The target is Immunity protein 27 of a bacterial polymorphic toxin system, and the binder is a nanobody.

Target sequence: MKLKSEETKLIGNWIFDNEKIITDPVSERINYLIKNYLIKIKTDESGWDILYQDIEDKRYWELIFSQSNLQGGGPPSLLSIDETIAKKKYNILNK

Starting nanobody, numbered straight along the chain rather than by an antibody scheme: QVQLVESGGGLVQAGGSLRLSCAASGITSSDYWLAWYRQDPGKQRALVARISSGGSSRYDDSVKGRFTISRDNAKNTVHLQMNSLKPEDTAVYYCNALEVETLEMYWGQGTQVTVSS

The structures and the outcomes below are all computed: a structure prediction model, not a laboratory assay, judged whether each change helped or hurt.

The first step made a single replacement in the nanobody's second binding loop (CDR2), Arg50Tyr. Predicted affinity fell, so the starting design stayed in place. Arg50 had rested against the target's Trp48, while the new tyrosine could not be placed reliably, so its contacts are unknown. One possible reason is that a bulky aromatic ring fitted this spot less well than arginine's flexible chain.

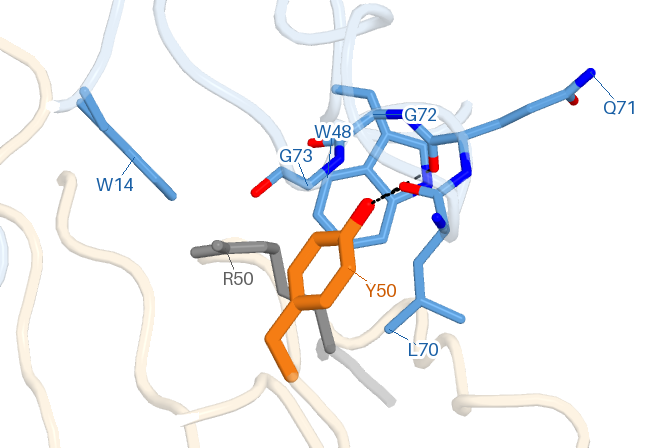
Arg50Tyr, with the old side chain in gray, the new one in orange and target residues including Trp14, Trp48 and Gly73 in blue. In every panel, a dashed line is a polar contact in that particular model; only those that persist from model to model count as bonds in the text.

The second step paired Arg50Tyr with Leu103Pro, in the third binding loop (CDR3). The modelled interaction got weaker, and the starting design was kept again. Leu103 had sat among the target's Asn31, Ile34, Phe65 and Pro76, a largely greasy setting. Neither new residue had a dependable position. Proline is smaller than leucine and may have filled that setting less well, but the pair was judged together, so the loss cannot be assigned to it.

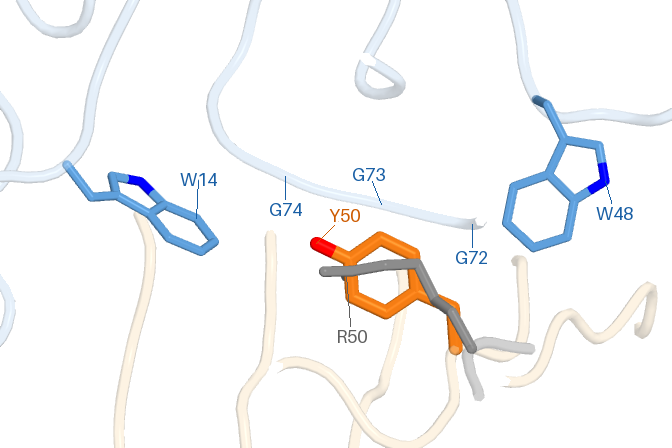
Arg50Tyr from the paired replacement, shown near the target's Trp14, Trp48, Gly72, Gly73 and Gly74.

The third step tested position 103 alone, with Leu103Tyr. This too was disfavored by the calculation, and the starting design remained the reference. The model did not settle on a position for the tyrosine. Leucine is compact and wholly nonpolar, whereas tyrosine is larger and carries a hydroxyl group, which probably suited the surroundings of Ile34 and Phe65 less well.

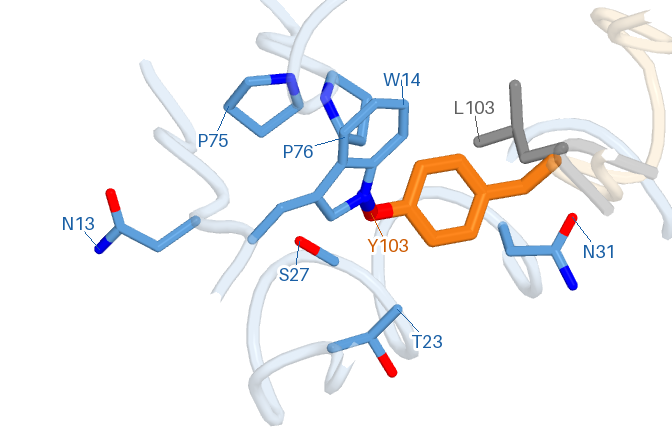
Leu103Tyr, shown with target residues including Trp14, Asn31 and Pro76.

The fourth step combined Trp33Phe, in the first binding loop (CDR1), with Ser56Asp in CDR2. Predicted affinity rose, and the double variant became the best design so far. Phe33 kept the contacts Trp33 had made with the target's Trp48 and Phe65. At position 56, serine's hydrogen bond to the backbone of the target's Ser46 gave way to an aspartate that hydrogen-bonded to Trp48 and lay against it. That added contact with Trp48 may have helped, though the two replacements were not separated.

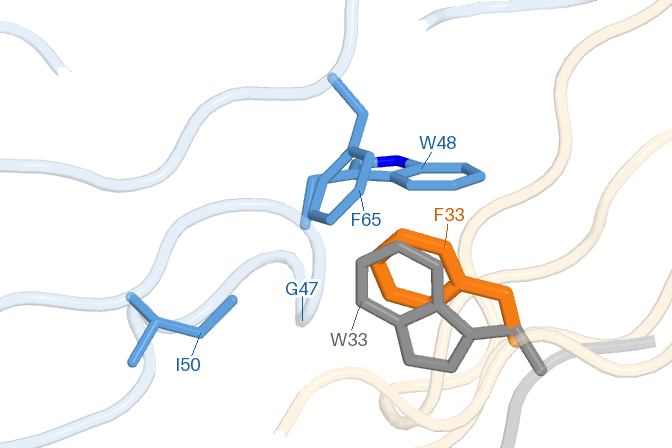
Trp33Phe, shown beside the target's Gly47, Trp48, Ile50 and Phe65.

The fifth step returned to CDR2 with Arg50Ile and Ser57Thr. The predicted effect was close to nil, so the best design so far was left unchanged. Ile50 still lay against the target's Trp48, and residue 57 only grazed that tryptophan before and after. Isoleucine's nonpolar side chain may simply have replaced arginine's contact with one of similar worth.

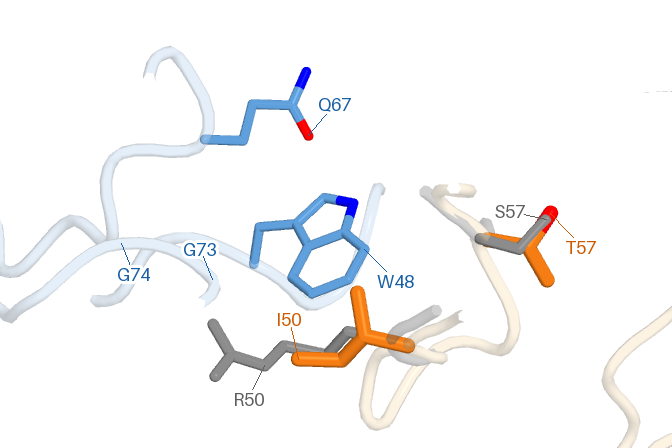
Arg50Ile and Ser57Thr, shown near the target's Trp48, Gln67, Gly73 and Gly74.

The sixth step placed two acids side by side in CDR2, Ser52Asp and Ser53Asp. Predicted affinity fell sharply, and the pair was dropped. Ser52 had hydrogen-bonded to the backbone of the target's Ser46 and nestled against Gly47 and Trp48; Ser53 had made only slight contact with Gly47. The model gave no trustworthy placement for either aspartate. Larger, charged side chains may not have suited a place where small serines sat close to the target.

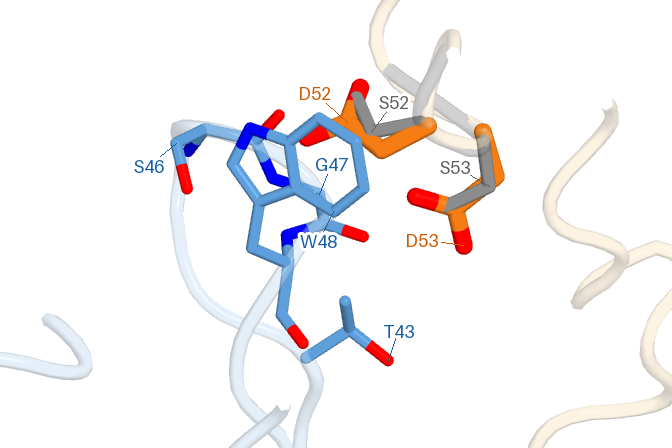
Ser52Asp and Ser53Asp, laid onto the earlier design's pose, near the target's Thr43, Ser46, Gly47 and Trp48.

The seventh step changed position 52 alone, with Ser52Arg. The modelled interaction became much weaker, and serine was retained. Arginine carries the opposite charge to aspartate, but it is also far bigger than serine. Its position was uncertain, yet its size offers a plausible reason for the loss at this close contact with Ser46, Gly47 and Trp48.

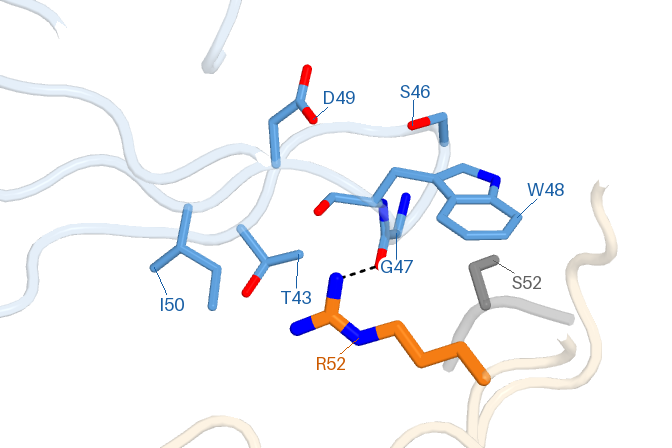
Ser52Arg, shown with target residues including Ser46, Gly47, Trp48 and Ile50.

The eighth step made four replacements at once: Phe33Tyr, Arg50His, Gly54Ser and Val100His. The combination was strongly disfavored by the calculation and was not kept. Phe33 had touched the target's Trp48 and Phe65, Arg50 had touched Trp48, and Val100, in CDR3, had touched Ile50 and Phe65; Gly54 had only brushed Ser46 and Gly47. None of the new side chains was placed with confidence. Adding polar groups beside Phe65 may have been costly, but no single replacement can be blamed.

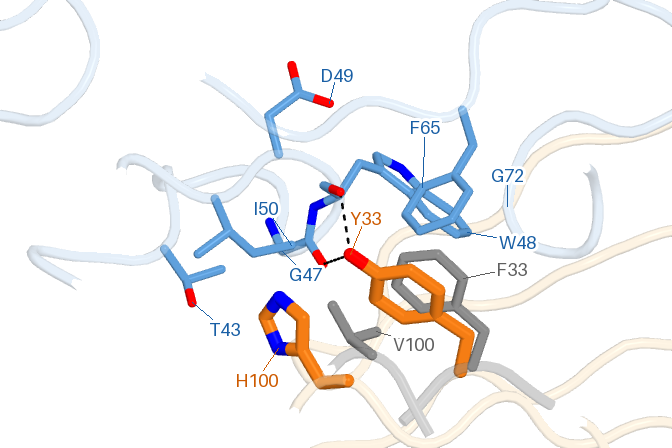
Phe33Tyr and Val100His, shown near target residues including Trp48, Ile50 and Phe65.

The ninth step joined Phe33Pro to Leu98Lys in CDR3. Predicted affinity was much lower, and both original residues stayed. Phe33 and Leu98 had each lain against the target's Phe65, with Phe33 also reaching Trp48. The poses of the new residues were unreliable. A charged lysine in place of a nonpolar leucine is a likely mismatch for Phe65, although the loss of the Phe33 ring could matter just as much.

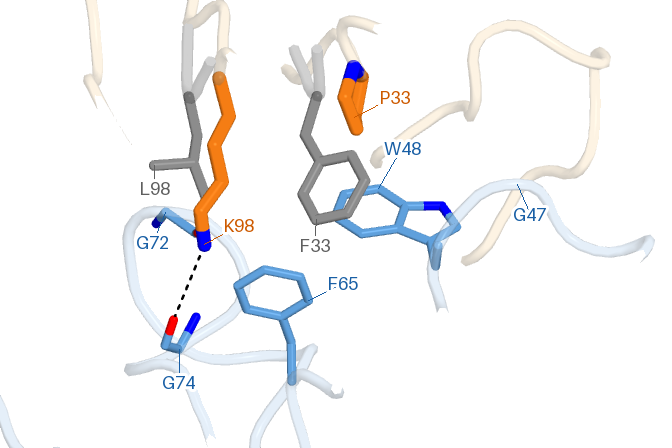
Leu98Lys and Phe33Pro, shown near target residues including Trp48 and Phe65.

The tenth step coupled Phe33Arg with Val100Leu. The predicted effect was strongly negative, so the best design so far still stood. Arginine replaced an aromatic ring that had touched the target's Trp48 and Phe65, while leucine was a modest enlargement of the valine beside Ile50 and Phe65. Neither placement was clear. The charge introduced at position 33 is the more drastic chemical change, but the test did not isolate it.

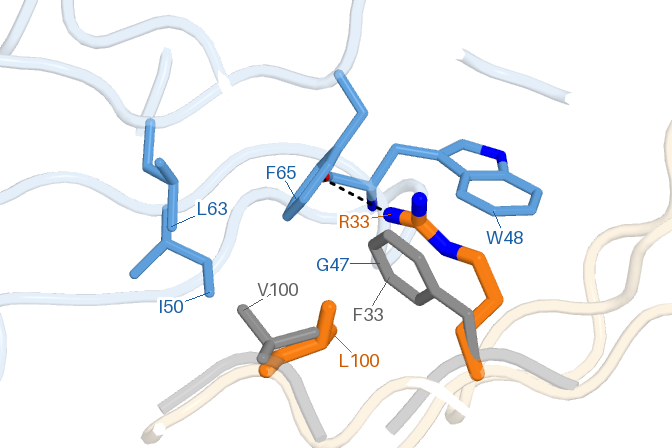
Phe33Arg and Val100Leu, shown near the target's Gly47, Trp48, Ile50, Leu63 and Phe65.

The eleventh step was a single replacement in CDR3, Glu101Asp. Predicted affinity rose, and Asp101 joined the best design so far. Both the old glutamate and the new aspartate formed a salt bridge with the target's Lys40. Aspartate keeps the negative charge on a shorter side chain, but the contacts do not show why that was better.

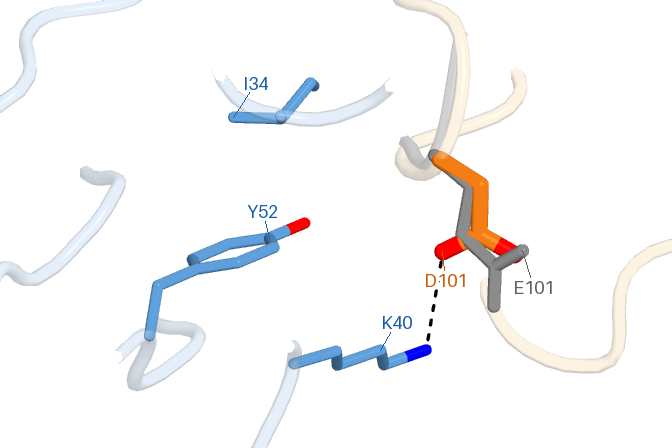
Glu101Asp, shown near the target's Ile34, Lys40 and Tyr52.

The twelfth step combined Asp56Gly with Thr102Lys, the latter in CDR3. Predicted affinity was lower, and the pair was rejected. Asp56 lost its hydrogen bond and close contact with the target's Trp48; glycine, lacking a side chain that could replace them, only grazed Ser46 and Trp48. Residue 102 touched Asn31 and Lys35 lightly in either form. Elsewhere, the hydrogen bond from Ser53 to the backbone of Gly47 and the salt bridge between Asp101 and Lys40 also disappeared, so the loss has several possible sources.

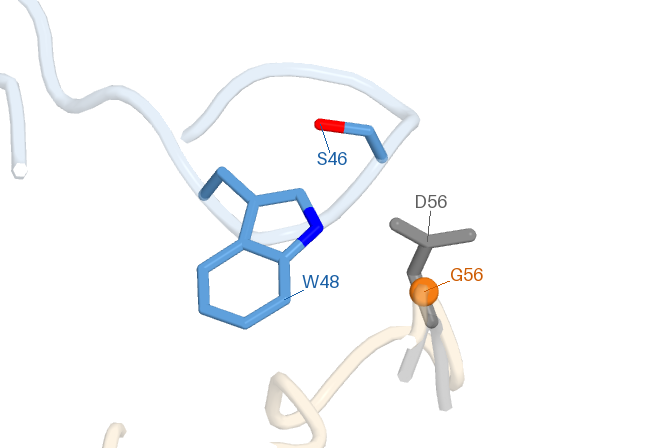
Asp56Gly, shown beside the target's Ser46 and Trp48.

The thirteenth step brought Arg50Pro and Ser57Ala into CDR2. The calculation found them about equal to the best design so far, which was therefore retained. Arg50 had touched the target's Trp48 and hydrogen-bonded to the backbone of Gly73; Pro50 kept Trp48 and met Gly72 instead. The binder's Arg58 and Asp60 lost contacts with Phe65, Gln67 and Asn69, while its Leu47 gained Leu70. Extra nonpolar contact may have offset the lost polar bonds.

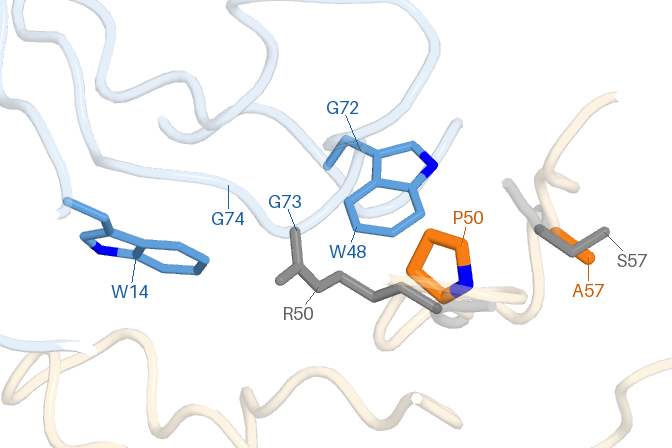
Arg50Pro and Ser57Ala, shown near target residues including Trp48, Gly72 and Gly73.

The fourteenth step combined Arg50Pro with Gly54Lys, Glu99Asp and Glu104Gln. The modelled interaction got stronger, and all four replacements entered the best design so far. Pro50 again met the target's Trp48 and Gly72, with the same losses at the binder's Arg58 and Asp60. Lys54 newly hydrogen-bonded to the backbone of Asp44 and lay along Glu45, Ser46 and Gly47. Its positive charge probably suited that acidic stretch. Residues 99 and 104, both in CDR3, had no lasting contact in either form, and the four contributions remain unseparated.

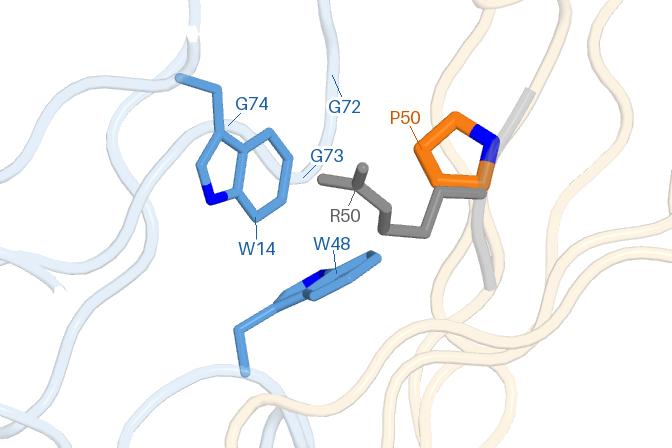
Arg50Pro from the four-part replacement, shown near target residues including Trp48, Gly72 and Gly73.

The fifteenth step changed Pro50Ser, Lys54Trp, Asp56Trp and Val100Leu together. Predicted affinity dropped steeply, and none was adopted. Trp54 touched only the target's Gly47, losing lysine's contacts with Asp44, Glu45 and Ser46. Trp56 still met Trp48, but exchanged its hydrogen bond there for one to the backbone of Glu45. Ser50 kept Trp48 and Leu100 preserved valine's contacts, while the binder's Asp31 lost its hydrogen bond to Thr43. Two bulky rings close together may have been hard to accommodate, though the mixture leaves this open.

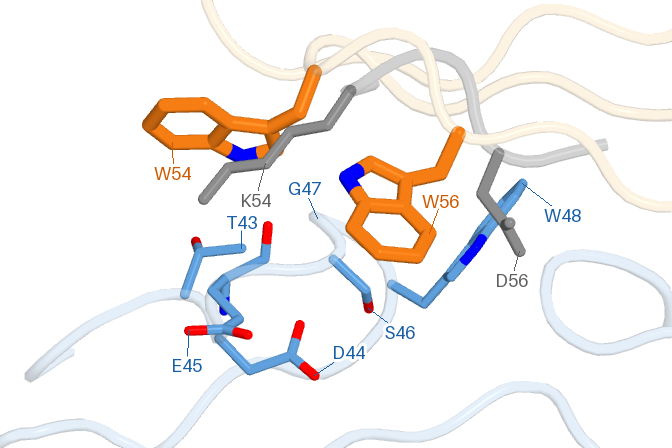
Lys54Trp and Asp56Trp, shown near target residues including Asp44, Glu45, Gly47 and Trp48.

The sixteenth step paired Phe33Trp with Lys54Phe. The combination was heavily disfavored by the calculation and was discarded. Trp33 kept the target's Trp48 but lost Phe65, as did the binder's Val100. Phe54 gave up lysine's hydrogen bond to Asp44 yet still touched Glu45, Ser46 and Gly47, and added Thr43. The larger ring at position 33 may have fitted less well, but the pair does not prove it.

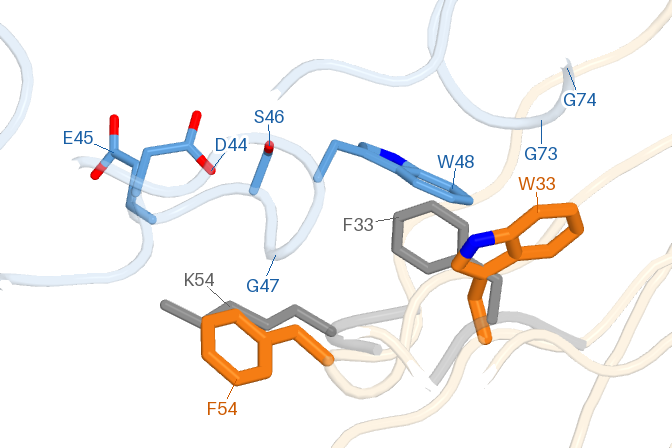
Lys54Phe and Phe33Trp, shown near target residues including Glu45, Ser46, Gly47 and Trp48.

The seventeenth step combined Asp31Asn, in CDR1, with Lys54Phe, Val100Pro and Met105Gln. Predicted affinity was essentially unchanged, so the best design so far was kept. Asn31 lost aspartate's salt bridge with the target's Lys40 and its hydrogen bond to Thr43. Phe54 made the same contacts as in the previous step, and Pro100 and Gln105 preserved those of Val100 and Met105. New hydrogen bonds from the binder's Tyr37 and Arg58 to the backbone of Gly73 and Gln71 may have balanced the losses.

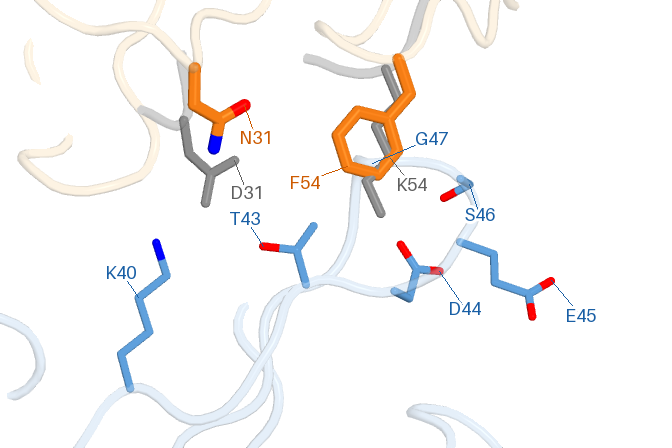
Lys54Phe and Asp31Asn, shown near target residues including Lys40, Thr43, Asp44 and Glu45.

The eighteenth step trimmed two neighbors in CDR2, Ser57Ala and Arg58Gly. The predicted effect was positive, and both changes were kept. Residue 57 had no steady contact before or after, while residue 58 went from brushing the target's Trp48 to brushing Leu70. The clearer gains lay elsewhere: Pro50 now touched Leu70 and Gly73, and Thr102 formed a backbone hydrogen bond to Asn31, though Lys54 lost Glu45. Removing arginine's long side chain may have given Pro50 more room.

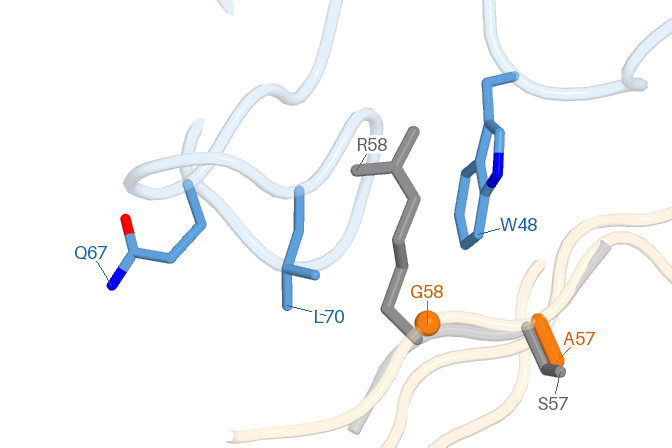
Arg58Gly and Ser57Ala, shown near the target's Trp48, Gln67 and Leu70.

This last variant was the best overall, with a predicted affinity far above that of the starting design.

Final nanobody: QVQLVESGGGLVQAGGSLRLSCAASGITSSDYFLAWYRQDPGKQRALVAPISSKGDAGYDDSVKGRFTISRDNAKNTVHLQMNSLKPEDTAVYYCNALDVDTLQMYWGQGTQVTVSS

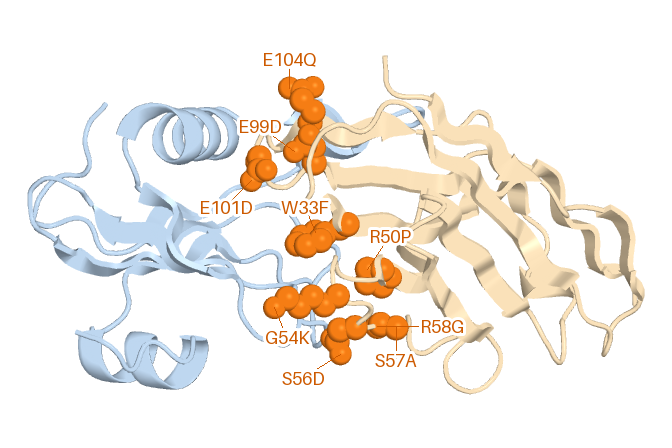
The whole final complex, with the target in pale blue, the binder in pale orange and the side chains that differ from the start as orange spheres.

Taken together, the predictions favor a binder that closes around the target's Trp48 and Phe65. Position 33 appears to want phenylalanine: tyrosine, tryptophan, proline and arginine all appeared in losing combinations, though never alone. Position 52 needs a small serine, since arginine alone was very costly. Position 103 favors leucine, and tyrosine there should be avoided. Nonpolar residues also look sensible at 98 and 100, with less certainty.

Charge helps where the target offers a partner. Aspartate at 101 faces Lys40 and was favored over glutamate in a direct comparison. Aspartate at 31 meets Lys40 too, although a combination without it broke even. Aspartate at 56 serves Trp48, while lysine at 54 suits the stretch around Asp44 and Glu45; phenylalanine at 54 gave mixed results in company. At 50, compact proline worked well within combinations, whereas tyrosine alone was unfavorable. Small residues at 57 and 58 accompanied the final gain, but their separate effects remain unknown.